# Side-chain swaps in a minibinder against a SlyX homolog

The starting design is a 77-residue minibinder with two helices. Its second helix lies along a helical stretch of the target, the SlyX homolog of Gammaproteobacteria, and supplies most of the interface, while the first adds sparser contacts alongside.

Target sequence: MTNKQTELEERIEQLEMKVAFQEDNIDTLNQEIFEQQRRTQQLTEQVALLAVKLKESQPNQLASEKEEMRPPHY

Starting design: MDKKLLKLAEEVFELYVEPVKITAKQKKWLEKIRKSDNDEDSKEEDIKILKKIVKEKKKMIKKLEKMIEKLEKALAA

A model of the two together, with the target as the first chain:
Amino acid sequence: MTNKQTELEERIEQLEMKVAFQEDNIDTLNQEIFEQQRRTQQLTEQVALLAVKLKESQPNQLASEKEEMRPPHY
Amino acid sequence: MDKKLLKLAEEVFELYVEPVKITAKQKKWLEKIRKSDNDEDSKEEDIKILKKIVKEKKKMIKKLEKMIEKLEKALAA
């Protein structure tokens, strides 16, 4: 015979299943965040390396602007 | 100096600073998750926070990929 106690137990089980699904979702999102953090670090290092390469390919243009801002020394 | 090169250098500098700000903001959000209760409403809020973090990291990744493309084109010229 179903009673209020049995119905409450069924509702608790349904909530426990929902919480377990939420925990799986949280775990998946955490793993995605970790992978995205690694990807961000890799891309930031690539940007820095490419920026250095670009500076080295055009050193006279950048150096000339700095030298123009400083007065020459006798 | 080429105005395109100077603007590109400024964009690279901003990309260097932006990940530090995003990381600090995300650490605060993750601390909220670690302190949250283990019930349905708290886990739903945690999921919302984690989805925001994923979205912001995806935006940052797209910006970095676009910058790499610009830098590679500038080097190939």

At one end of the site, binder E40 and K43 form salt bridges with target K18 and E23. In the middle, binder I47, L50 and V54 cover the nonpolar stripe of target I26, L29 and I33. Farther along, binder I61, L64, I68, L71 and L75 follow target L43, V47, L50 and L54.

All structures and binding outcomes here are predictions, with no measurements behind them. Each variant is made from, and compared with, the parent sequence, meaning the best design up to that point.

## The central stripe and outward-facing positions

The first swap, E31D, shortens a glutamate in the binder's first helix that has no stable contact with the target. Predicted binding is essentially unchanged, and the parent sequence stays. The aspartate is also out of contact and keeps the same charge, so the target probably sees little difference.

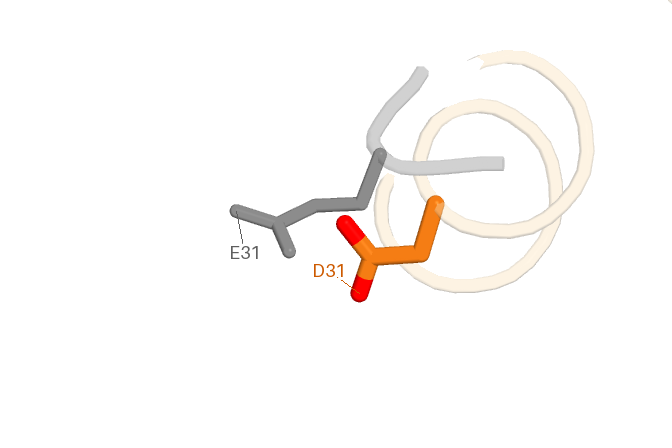
Close-up of E31D, with the old side chain gray and the new one orange; target residues, blue in other close-ups, are too distant to be drawn. Here and below, any dashes link polar atoms that lie close in one sampled model; the text follows the consensus of the predictions, so the two can differ.

L50F places an aromatic ring where the binder's leucine rests against target I26, L29 and I33. The variant is disfavored by the calculation and is dropped. F50 keeps L29 and I33 but loses I26, and the binder shifts, gaining contacts through its first helix while losing others, including the salt bridge from its E40 to target K18. The larger, more rigid side chain may not fit this stripe without displacing the helix.

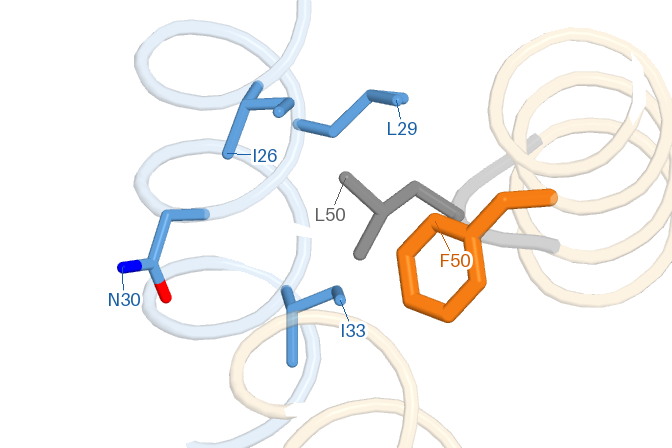
L50F beside target I26, L29, N30 and I33.

V54T replaces a methyl group with a hydroxyl in a binder residue that touches target E32 and I33. This variant is predicted to bind more tightly and becomes the parent sequence. T54 lies against target L29 and E32 and makes a backbone hydrogen bond with Q36. Elsewhere, binder F13 gains target V47 and A51, and binder Y16 also reaches V47, although some contacts at the ends of the site disappear. Threonine plausibly suits this border between nonpolar and polar residues because it adds polarity without adding bulk.

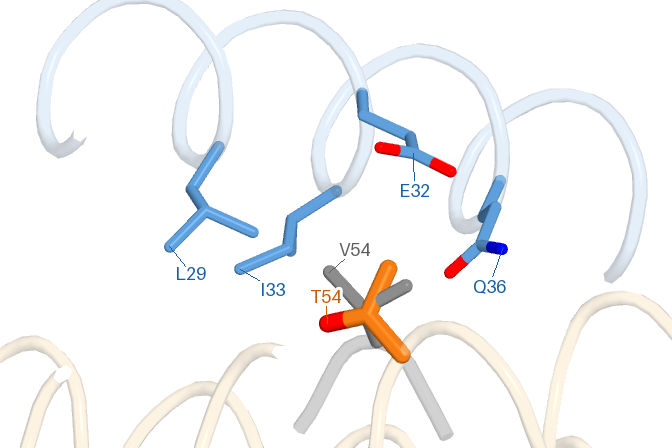
V54T with target L29, E32, I33 and Q36.

E69A removes a charge from a second-helix position with no lasting target contact. The calculation is indifferent, and the swap is not kept. Alanine makes no contact either, which likely explains the result.

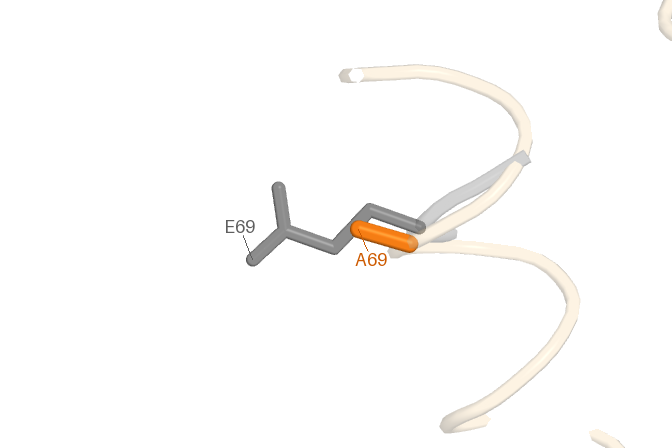
E69A, with no target residue near enough to be drawn.

## The ends and flanks of the site

P19L+E40Y alters both binder helices. P19 only grazes target T40, while E40 lies against target K18 and has a backbone hydrogen bond with Q22. Predicted binding is stronger, and both swaps enter the parent sequence. L19 now sits against target T40, and Y40 spreads over K18, V19 and Q22 with the backbone bond intact. Binder Y16 also gains a hydrogen bond to target T44, and binder L30 reaches target I33. Replacing a proline may regularize the first helix, and tyrosine offers a broader surface, but this variant cannot apportion the credit.

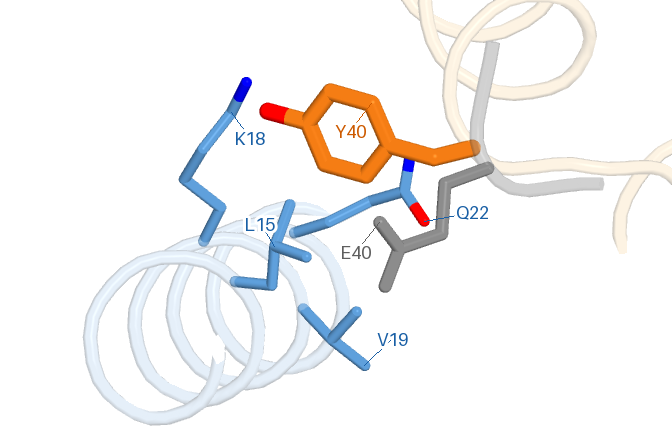
E40Y among target L15, K18, V19 and Q22.

M1L changes the binder's first residue, which brushes target L54 and Q58. The variant is about as likely to bind, by the model, and methionine stays. L1 touches target S57, but a contact from a presumably mobile chain end may be worth little.

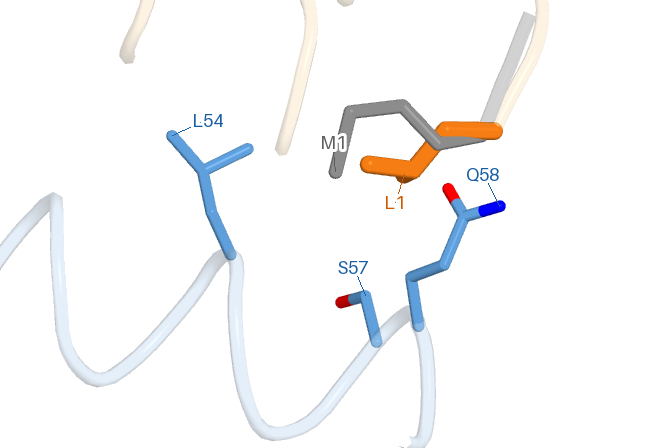
M1L near target L54, S57 and Q58.

Y40P removes the binder ring that covers target K18, V19 and Q22. Predicted binding holds level, and the parent sequence keeps tyrosine. P40 retains the K18 contact and the backbone bond with Q22, while binder D41 gains a salt bridge to target K18. Proline is often tolerated near the start of a helix. The ring thus appears dispensable, suggesting that the earlier gain owes something to L19 or to losing the glutamate, although the new salt bridge could be compensating.

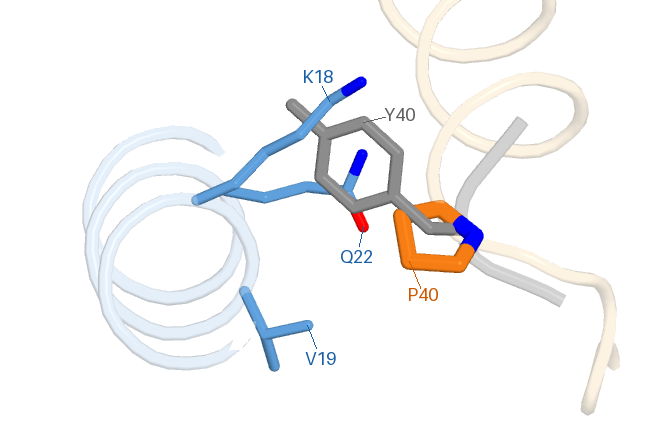
Y40P with target K18, V19 and Q22.

K62E reverses the charge of a binder residue that only skims target R39. The calculation shows no clear preference, so the swap is left behind. E62 remains at the fringe of R39, apparently too loosely placed to form a salt bridge. A hydrogen bond appears between binder R34 and target N30, without evident benefit.

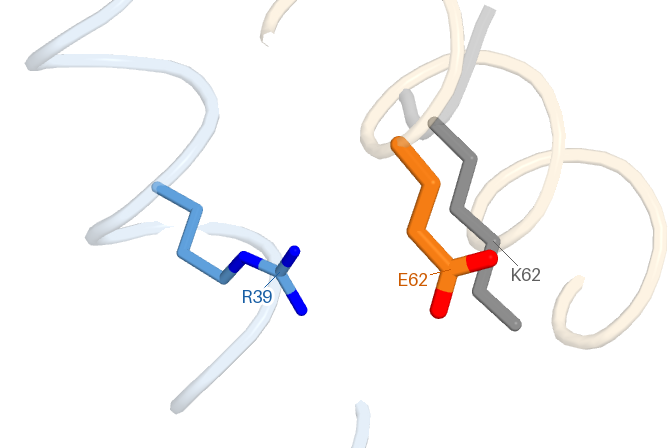
K62E next to target R39.

M1L+E10R combines the swap at the binder's terminus, where methionine lightly meets target L54 and Q58, with a charge reversal at a position outside the interface. Predicted binding is again similar, and neither is retained. L1 contacts target S57 and Q58, and the bond from binder R34 to target N30 recurs. R10 finds no steady partner, so its charge probably matters little.

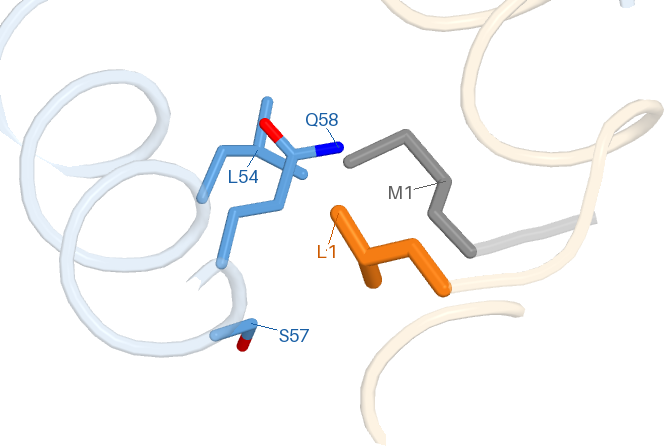
M1L, from M1L+E10R, with target L54, S57 and Q58.

V20M lengthens a first-helix side chain that has no persistent target contact. The variant is neither favored nor disfavored, and valine remains. M20 just reaches target T40 and T44, likely burying too little surface to count.

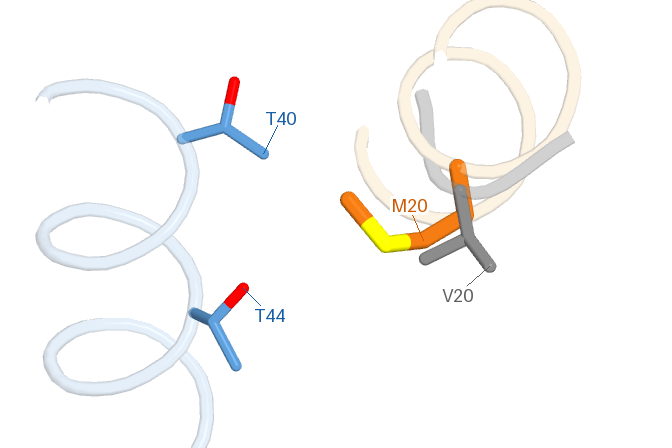
V20M near target T40 and T44.

## Polar neighbors of the stripe

In M1L+K51Q, the binder's terminal methionine, marginally touching target L54 and Q58, is swapped together with a lysine that hydrogen-bonds to target N25 and leans on L29. Predicted binding is comparable, and the parent sequence stands. L1 again meets target S57 and Q58, while Q51 keeps L29 but lacks the bond to N25. Since M1L alone is neutral, that bond seems expendable.

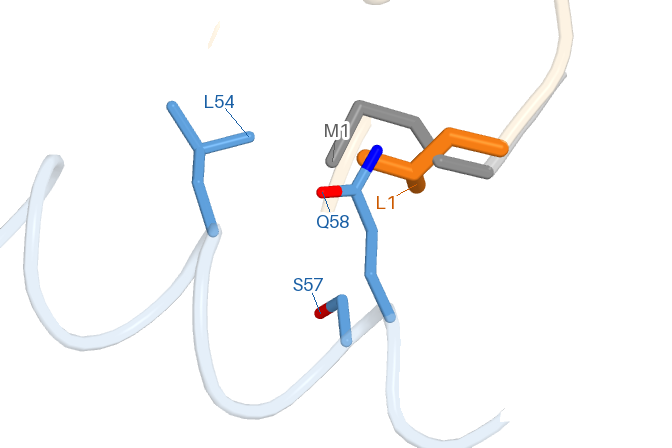
M1L, from M1L+K51Q, beside target L54, S57 and Q58.

E44L+K57I makes two charged binder residues nonpolar. E44 touches and hydrogen-bonds to target Q22, and K57 lies along target Q36. The variant is predicted to bind more weakly and is discarded. L44 loses the hydrogen bond and hardly reaches Q22, whereas I57 still contacts Q36. Binder E65 and I68 also lose target L43 and Q46, respectively. Leucine's inability to pair with a glutamine amide is a plausible cause, but the shorter, branched residue at 57 could contribute, and neither swap is tested alone.

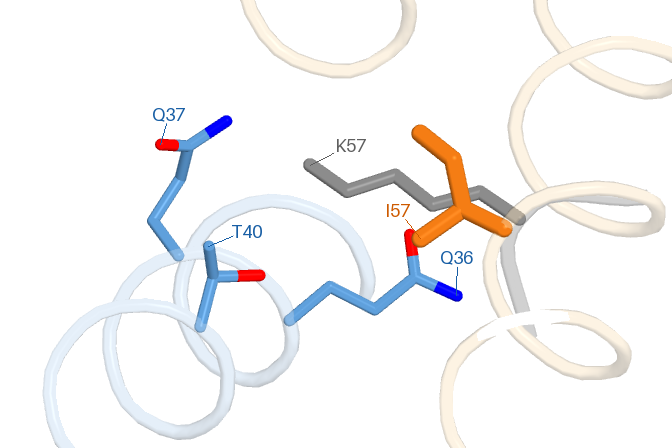
K57I with target Q36, Q37 and T40.

R34Y replaces a binder arginine in glancing contact with target N30. The prediction scarcely moves, and the swap is not adopted. Y34 rests against target I26 and N30 and hydrogen-bonds to the latter. These added contacts do not explain the flat outcome.

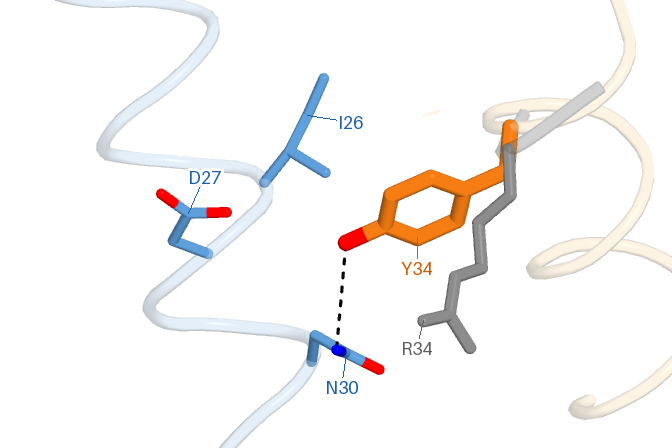
R34Y alongside target I26, D27 and N30.

## The nonpolar patch around target V47

E10R+I68V pairs the charge reversal at noncontacting binder E10 with the trimming of an isoleucine that touches target Q46 and L50. Predicted binding stays about the same, as does the parent sequence. R10 remains unengaged, and V68 meets target L43, Q46 and L50. Binder E72 gains a hydrogen bond to target Q46, while binder I61 loses target L43, so small rearrangements may balance out.

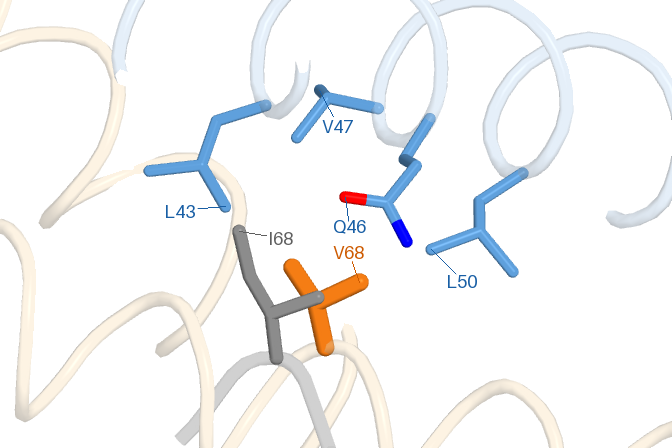
I68V among target L43, Q46, V47 and L50.

F13D+K58L exchanges a binder ring lying over target V47, A51 and L54, along with a lysine at the edge of target E32 and Q36. By the model, the variant is no more or less likely to bind, and it is not carried forward. D13 has no stable contact, L58 only grazes target Q36 and R39, and binder T54 loses target E32. The contacts do not account for this tolerance; F13 may be secondary, or L58 may offset its loss.

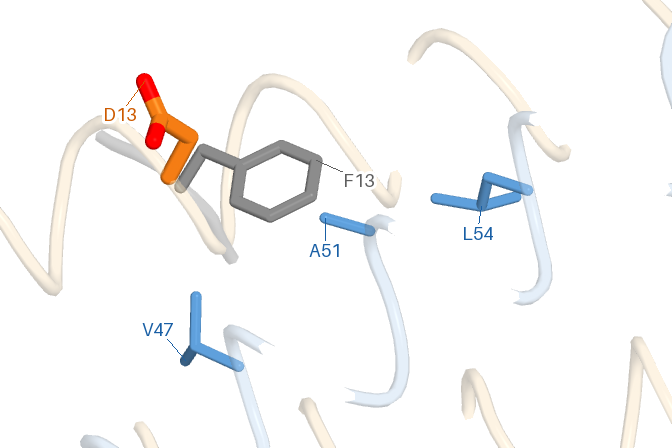
F13D with target V47, A51 and L54.

L64F enlarges a binder leucine that contacts target L43. The calculation rates it level with the parent sequence, which is retained. F64 touches target L43 and V47, and binder V12 and I68 also gain V47. However, binder F13 loses target A51 and L54, and binder Y16 loses its hydrogen bond to target T44. The ring seems to trade one set of contacts for another.

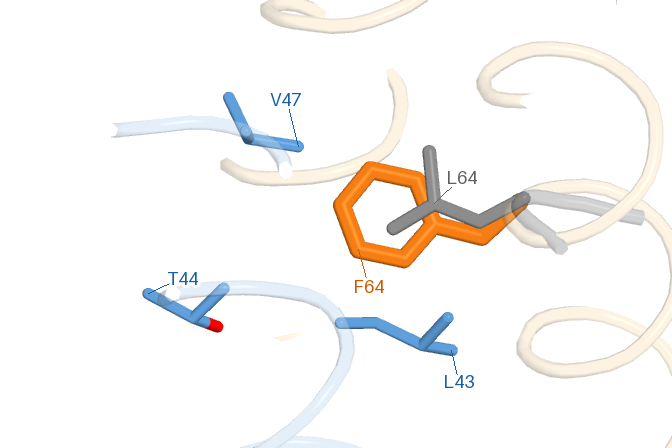
L64F beside target L43, T44 and V47.

## The interface as a whole

The best design is V54T+P19L+E40Y. It is predicted to bind far more tightly than the starting design, and its interface is modelled with confidence.

Final design: MDKKLLKLAEEVFELYVELVKITAKQKKWLEKIRKSDNDYDSKEEDIKILKKITKEKKKMIKKLEKMIEKLEKALAA

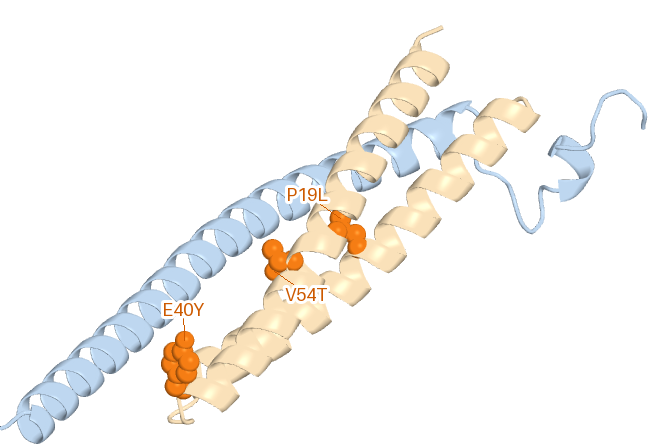
The final complex, with the target pale blue, the binder pale orange and side chains that differ from the start shown as orange spheres.

The predictions favor a binder whose second helix lays aliphatic side chains (I47, L50, I61, L64, I68, L71 and L75) along the target's nonpolar stripe from I26 to L54. Polar partners border it, with binder E44 bonding to target Q22 and binder E65 pairing with target R39. At binder position 54, threonine is favored over valine, the only gain traced to a single swap. Binder L19 and Y40 are favored together, with L19 and Y16 bringing the first helix against target T40 and T44, although proline serves about as well at position 40.

The calculation disfavors phenylalanine at binder position 50 while tolerating it at 64, and it disfavors the joint replacement of binder E44 and K57 with leucine and isoleucine. Charge changes outside the interface and added contacts at its margins bring no clear predicted gain.